# Fitting an antibody to a DUF5655 domain

This site poses a mixed chemical problem. Its strands expose aromatic and aliphatic side chains among polar ones, and a neighboring loop carries several positive charges. A binder has to cover nonpolar surface while compensating polar groups for the water they lose. The target is a DUF5655 domain-containing protein from Actinomycetes, possibly a single domain of it, and the binder is an antibody Fv. All structures and binding outcomes here come from computation, not measurement.

Target sequence: MAQQRPASAESTPEQVFSNSPERLRIYEAVGRALSGAVPATVHTTISQVAFRNRRGFAYVWNPRRHLKTDVPAVLSIVLPRRLESSRFKEIVHPSPGVWMHHLELRTVEDIDDEVAGWLEEAFAAAG

Starting Fv: VH: QVQLQQSGTELKKPGASVKISCKATGYKLEVHDMEWIKQRPGHGLEWIGEINIEIVFTNYNENFKGKATFTANTSSNTVYMQLSSLTSEDSAVYYCARGNGEVGLDYWGQGTLVTVSA VL: DIVMTQSQKFMSTSVGDRVSVTCKASQNVYNEVAWYQEKPGQSPKTLIYSASNRFSGVPDRFTGSASGTDFTLTITNVQSEDLAEYFCQQYKGYPLTFGGGTKLEIK

In silico complex, binder last:
């Protein structure tokens, strides 16, 4: 008999990424980039995996659950400033001092030193 | 004990706008997507779009881009949908419903009737 | 867009009967189909998810099944409170789409 998954409050990264090895490898690479640099905590919901300092500063989610897309994962980075990079699919400014940057991730190699630097800055700003 | 409580009936003139609220109790808005559904007699149910507050993401049905706009107030645990430039085609009952990737839509609001007439 | 077709708009049955409401998807949606019940004057309620799983509190007399792109909601031992409109919905892809509805009348 298969083990029942909790309804909503206790989600897993496997659920978020539809048990896709490709998507999970990318998510795990984000985790590795962060764990080597900053002591973020992790909170998983039905829709995304959140990385937190005092507040959430980075999120990895499965865009195929929301959009017609072949992109395996999106990394969303919160900063108090707008980053100057063409790499972001979308940058949203929902409130003063909050800029959300959506970065499409197609391979683990997309998580490079530039991305790691953005994540370190975001972690520090979320303290 | 999840509940979605919507604001009341709206009577509007063509060209006006309306803002419908959906207050969630029994859970925090951040942990689920919120979906919006339009129901007109003879036209069935039509998905308007969704909002995910935590990642700041909205996704609108192409038919409602420019018509519907979603916002939220996390301190009151409430999502809003604004409909702009109302016409008689916007007369409908509007539902908010909680998204659950495994279940589709698990809980529904009671609906908000919007009537647009000259 | 994925089209969900409920070919019967109205159905009539009697208390104690068995009735089946059908829904056809225009393309493969796997098991990502839900069924909703809308009773007169009430908002929709979730009956079935993942094509065949009952949502919490739904009586055993409601069952969902699938064959390819054909989805069926079966109500056995129909009760007078089953008077409602029934909608299928796919959540495999976006936009999310609903069947046109089937109104069940109890005679």
């Amino acid at each position: 008999m298969a083990q029942q998954r909790p309804a909503s409050a206790e989600s897993t990264p496997e659920q978020v990424f539809s048990n896709s090895p490709e998507r999970l490898r990318i998510y795990e690479a984000v985790g590795r980039a962060l764990s080597g640099a900053v002591p973020a905590t992790v909170h998983t919901t039905i829709s995304q995996v959140a990385f937190r300092n005092r507040r959430g500063f980075a999120y990895v989610w499965n865009p195929r659950r929301h959009l017609k897309t072949d992109v395996p994962a999106v990394l969303s980075i919160v900063l108090p400033r707008r980053l100057e990079s063409s790499r972001f699919k979308e940058i949203v400014h929902p409130s003063p001092g909050v800029w959300m940057h959506h970065l499409e991730l197609r391979t683990v190699e997309d998580i490079d030193d530039e991305v790691a630097g953005w994540l370190e800055e975001a972690f520090a700003a979320a303290g | 004990q999840v509940q979605l409580q919507q604001s009341g009936t709206e009577l509007k003139k063509p060209g006006a706008s309306v803002k419908i609220s959906c207050k969630a109790t029994g859970y925090k808005l951040e942990v689920h997507d919120m979906e919006w559904i339009k129901q007109r007699p003879g036209h069935g149910l039509e998905w308007i779009g969704e909002i995910n507050i935590e990642i700041v993401f909205t996704n609108y049905n192409e038919n409602f881009k420019g018509k519907a706009t979603f916002t939220a107030n996390t301190s009151s645990n409430t999502v809003y949908m604004q409909l702009s430039s109302l016409t008689s085609e916007d007369s409908a009952v509007y539902y908010c419903a909680r998204g659950n990737g495994e279940v589709g839509l698990d809980y529904w609001g009671q609906g908000t009737l919007v009537t647009v007439s000259a | 867009d994925i089209v969900m077709t409920q070919s019967q708009k109205f159905m009539s049955t009697s208390v104690g009967d068995r009735v089946s409401v059908t829904c056809k998807a225009s393309q493969n949606v796997y098991n990502e189909v839900a069924w909703y019940q809308e009773k007169p004057g009430q908002s929709p309620k979730t009956l079935i998810y993942s094509a065949s799983n009952r949502f919490s509190g739904v009586p055993d007399r409601f069952t969902g099944s699938a064959s390819g792109t054909d989805f069926t909601l079966t109500i056995t031992n129909v009760q007078s409170e089953d008077l409602a409109e029934y909608f299928c919905q796919q959540y495999k892809g976006y936009p999310l789409t609903f069947g046109g509805g089937t109104k069940l009348e109890i005679k």

Antibody residues are marked HC for the heavy chain or LC for the light chain, and unmarked residues belong to the target. Numbering is sequential along each chain. Each design modifies the best one so far, called the parent sequence.

## CDR-H2 and the exposed strands

The double substitution HC I55->S/F57->L comes out far behind the starting sequence in the prediction. In the parent sequence, HC I55 rests against Q48, Y59 and W61, while HC F57 lies against W61, H66 and L67. The variant cannot be placed reliably on the target. Giving up both a branched hydrocarbon and an aromatic ring probably leaves too little surface against W61 and its neighbors.

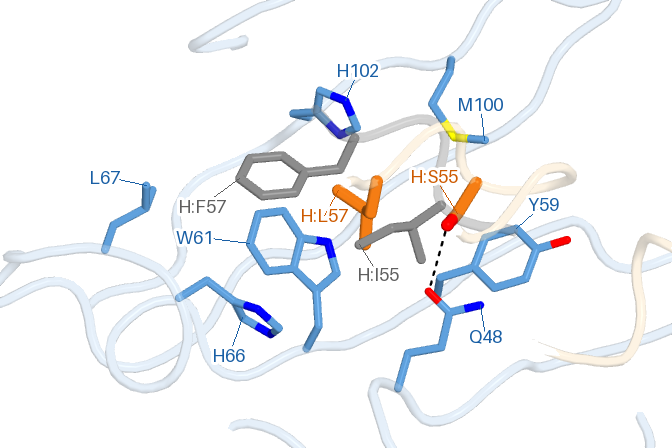
HC I55->S/F57->L near Q48, Y59, W61, H66 and L67, with old side chains in gray, new ones in orange and target residues in blue. Here and below, any dashes link polar atoms that lie close in one sampled model; a bond that most other predictions lack is treated as absent in the text.

With HC F57->N alone, predicted affinity decreases sharply. A small polar amide replaces the ring that meets W61, H66 and L67, and no dependable binding geometry emerges. This design isolates HC F57 and suggests that the patch needs a large nonpolar partner.

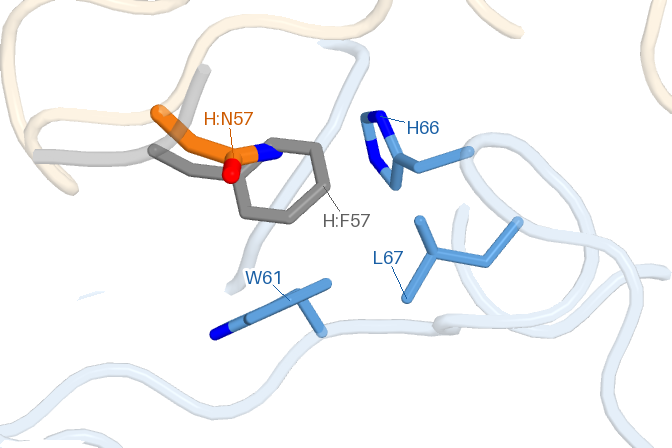
HC F57->N beside target W61, H66 and L67.

HC N52->S/V56->Y is predicted to bind much more weakly. HC N52 originally hydrogen-bonds to Q48, and HC V56 fits against V92, P94 and M100 while its backbone bonds to H102. The new arrangement is too uncertain to interpret. Serine may be too short to reach Q48, tyrosine may be too bulky, or both.

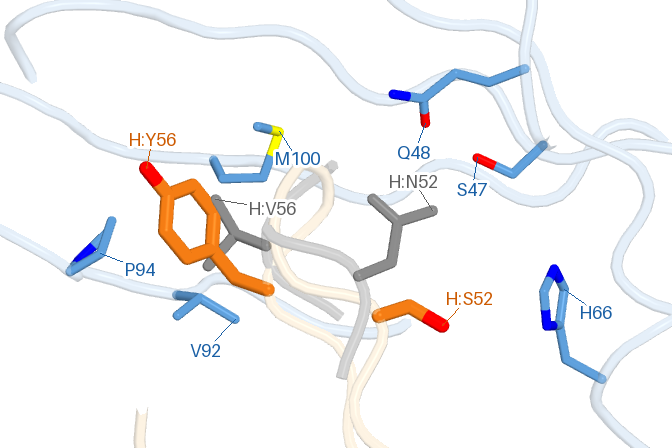
HC N52->S/V56->Y with target S47, Q48, H66, V92, P94 and M100.

HC H32->Y/E54->Q leaves predicted affinity about the same. HC Y32 settles against I46, which the histidine only grazes, and HC V31 gains contact with T45. HC Q54 preserves the glutamate's hydrogen bond to Q48 and contact with Y59, and also leans on Q48. The added packing brings no clear benefit, so the starting sequence remains the parent.

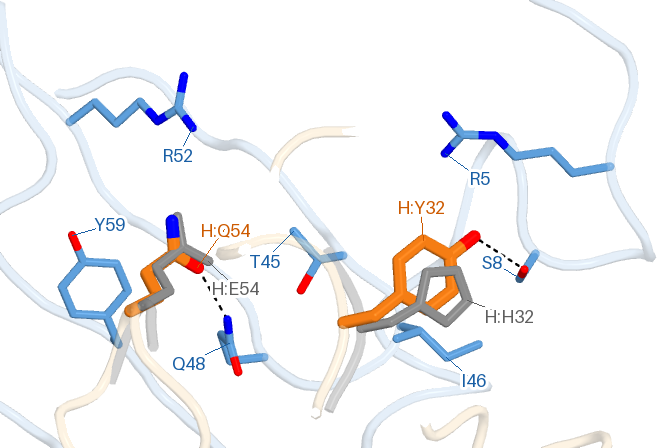
HC H32->Y/E54->Q among target T45, I46, Q48, R52 and Y59.

For HC N52->D/N100->L, the prediction is a large decrease in affinity. The parent's HC N52 bonds to Q48, whereas HC N100, in CDR-H3, only brushes I46. The variant has no trustworthy placement. Aspartate keeps asparagine's shape but adds a charge and loses the side-chain hydrogen-bond donor, which may suit Q48 poorly. The leucine could also contribute.

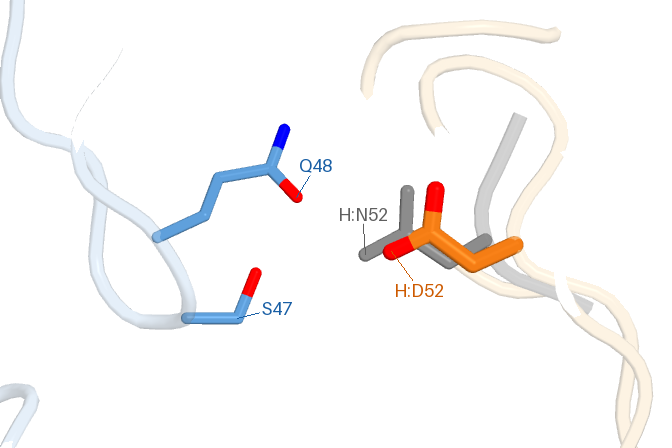
HC N52->D next to target S47 and Q48.

HC N52->F/N100->T comes out behind in the prediction. HC F52 trades the Q48 hydrogen bond for packing against S47 and H66, and HC T100 skims R5 and I46. The antibody repositions, with HC E54 gaining a salt bridge to R52 and a hydrogen bond to Y59, and HC N59 pressing against H66. These gains apparently fall short of replacing the original arrangement.

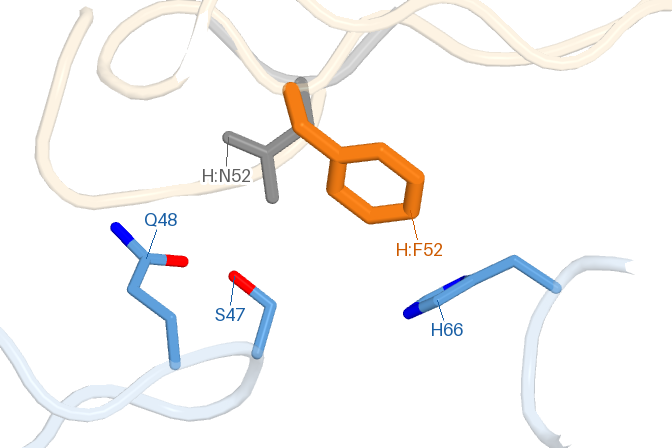
HC N52->F with target S47, Q48 and H66.

With HC V31->D/V56->A, predicted affinity increases, and this design becomes the parent sequence. HC A56 still reaches V92, P94 and M100, although the backbone bond to H102 is absent from this model. HC D31 lightly touches H43, T45 and I46, where valine only grazes T45. The antibody shifts, and HC E54 forms a salt bridge with R52. The smaller alanine may let the loop seat more comfortably, but the two substitutions cannot be judged separately.

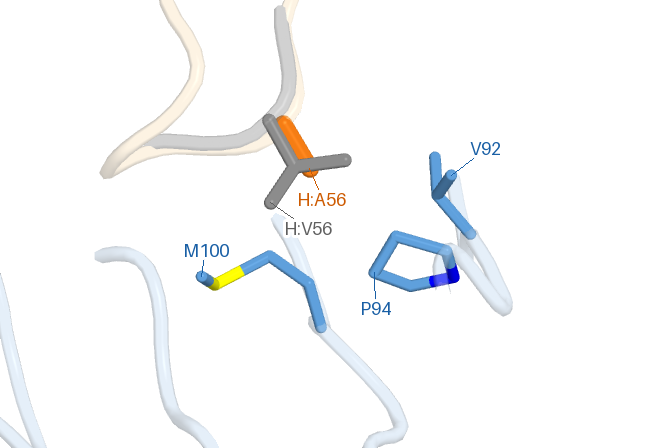
HC V56->A against target V92, P94 and M100.

## CDR-H2, CDR-H3 and the nearby framework

HC E54->Q/G101->H is predicted to bind more tightly, and both substitutions are carried forward. HC Q54 gives up the R52 salt bridge and some packing against Q48, but retains the Q48 hydrogen bond and Y59 contact. HC H101 lays a ring against R65, which glycine scarcely reaches, while HC N59 and LC Y94 gain contact with L67. The salt bridge thus seems dispensable. The histidine's added surface is a plausible source of the gain, though it is never tested alone.

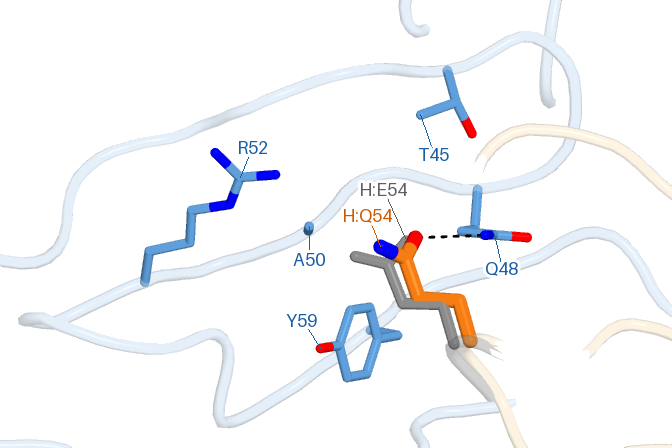
HC E54->Q surrounded by target T45, Q48, A50, R52 and Y59.

Predicted affinity decreases steeply with HC I55->P/Y107->L. In the parent sequence, HC I55 contacts Q48, Y59 and W61 and makes a backbone hydrogen bond to H102, while HC Y107 only brushes A7. No reliable complex emerges for the variant. Proline restricts the backbone and lacks an amide hydrogen, so it may distort CDR-H2, although an effect of the leucine cannot be excluded.

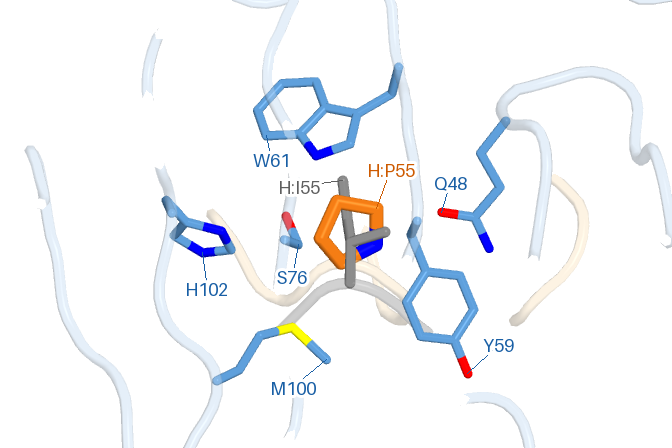
HC I55->P near target Q48, Y59, W61, M100 and H102.

The design HC N52->D/LC Y49->G comes out far behind in the prediction. HC D52 loses the hydrogen bond to Q48 and makes only glancing contact there, and LC G49 loses the tyrosine's packing against R5. As the antibody moves, HC H32 gives up packing with I46, HC I55 with Q48, and HC N59 with L67. Every replacement of HC N52 fares poorly, which suggests that its amide helps position the loop, though each comes with a second substitution.

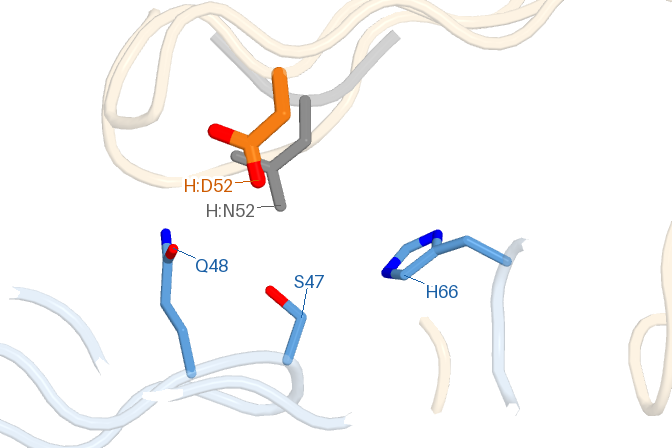
HC N52->D alongside target S47, Q48 and H66.

## The basic loop and the interface rim

LC G93->E increases predicted affinity and enters the parent sequence. The glycine, in CDR-L3, has no persistent contact with the target. Glutamate lies along K68 and forms a salt bridge with it. The gain belongs to this single substitution and probably reflects that charge pairing. It comes even though HC A56 loses its V92 contact and its H102 backbone bond, present again in the parent, and HC N59 loses contact with L67.

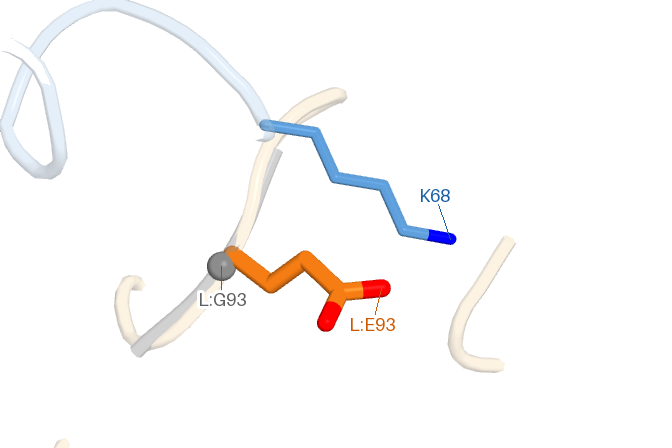
LC G93->E beside target K68.

HC K28->D comes out about level in the prediction and is not kept. Neither lysine nor aspartate engages the target steadily, so the charge reversal seems to have no direct partner. Elsewhere, the HC A56 backbone bond to H102 returns, while HC H101 and HC E102 lose hydrogen bonds to Q15.

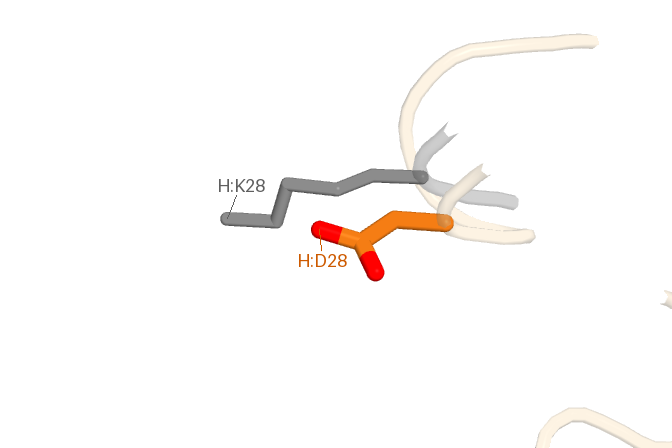
HC K28->D, with no target residue near enough to be drawn.

HC R98->G/LC Y49->L is predicted to bind more weakly. HC position 98 has no stable target contact before or after, and LC L49 loses only a faint touch on R5. Yet the antibody shifts, HC Q54 loses packing against Q48, and HC H101 loses hydrogen bonds to the backbones of Q15 and I46. The substituted residues' own contacts explain little, so the original side chains may help support the binding loops.

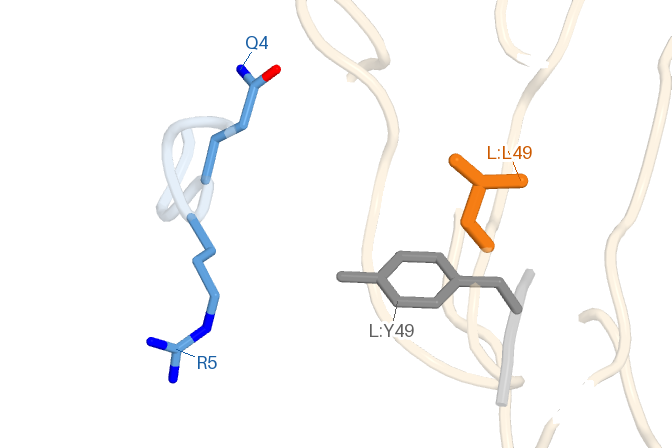
LC Y49->L near target Q4 and R5.

HC H32->Y/LC K92->D comes out ahead in the prediction and becomes the parent sequence. LC K92 holds a positive charge close to R64, and aspartate turns that likely repulsion into a salt bridge while keeping the backbone hydrogen bond. HC Y32 covers I46, as histidine already does in the parent. HC A56 regains its bond to H102, while CDR-H3 loses hydrogen bonds to Q15 and R65. The charge reversal is the more obvious chemical explanation, but no design isolates it.

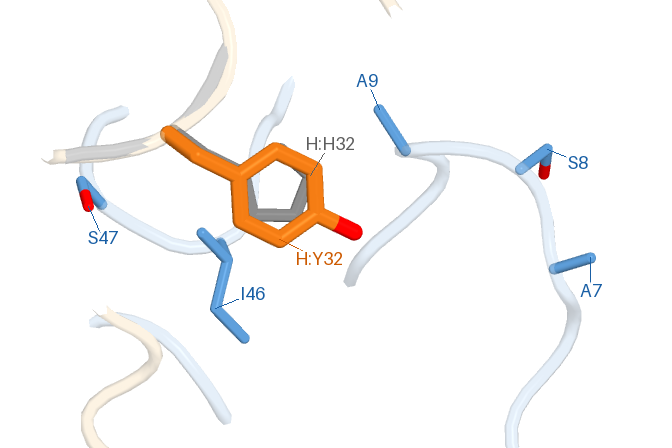
HC H32->Y with target A7, S8, A9, I46 and S47.

With LC S56->A/Y91->F, predicted affinity is essentially unchanged, and the parent sequence stays. LC A56 sits more snugly against Q4 than serine does, and LC F91 only grazes R65, like the tyrosine before it. Each substitution removes a hydroxyl that appears to matter little here.

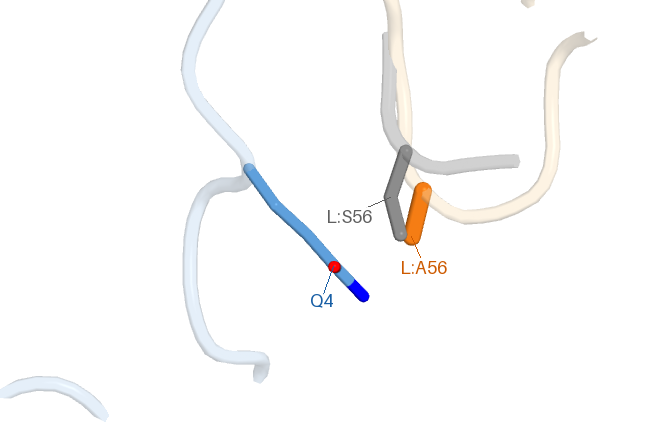
LC S56->A next to target Q4.

## The whole interface

The best design combines HC V31->D/H32->Y/E54->Q/V56->A/G101->H with LC K92->D/G93->E. It comes out far ahead of the starting sequence in the prediction, and its interface is modelled with confidence.

Final Fv: VH: QVQLQQSGTELKKPGASVKISCKATGYKLEDYDMEWIKQRPGHGLEWIGEINIQIAFTNYNENFKGKATFTANTSSNTVYMQLSSLTSEDSAVYYCARGNHEVGLDYWGQGTLVTVSA VL: DIVMTQSQKFMSTSVGDRVSVTCKASQNVYNEVAWYQEKPGQSPKTLIYSASNRFSGVPDRFTGSASGTDFTLTITNVQSEDLAEYFCQQYDEYPLTFGGGTKLEIK

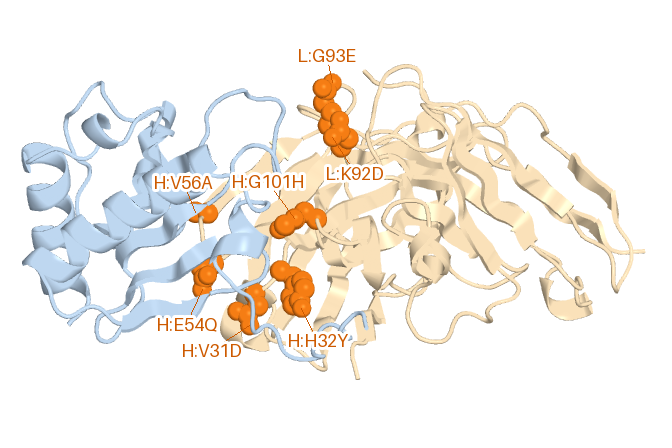
The final complex, with the target in pale blue, the antibody in pale orange and side chains that differ from the start as orange spheres.

The predictions favor a nonpolar center in CDR-H2, with branched HC I55 against Q48, Y59 and W61 and aromatic HC F57 against W61, H66 and L67. Beside them, small HC A56 fits against P94 and M100, the neutral amides of HC N52 and HC Q54 hydrogen-bond to Q48, and HC E50 and HC N59 bond to H66. At the edge, HC D31 meets T45, and the rings of HC Y32 and HC H101 cover I46.

Opposite the basic loop, the predictions favor acidic side chains. LC D92 pairs with R64, LC E93 with K68 and the unchanged LC E32 with R65, while aromatic LC Y94 lies along R65, H66 and L67. Placement matters, since an acid with no partner, as at HC position 28, brings no predicted gain.

The predictions most clearly disfavor a small polar residue in place of HC F57. On the less direct evidence of paired substitutions, they also argue against serine or proline at HC position 55, a bulky ring at HC position 56, replacing the HC N52 amide, and cutting back HC R98 or LC Y49.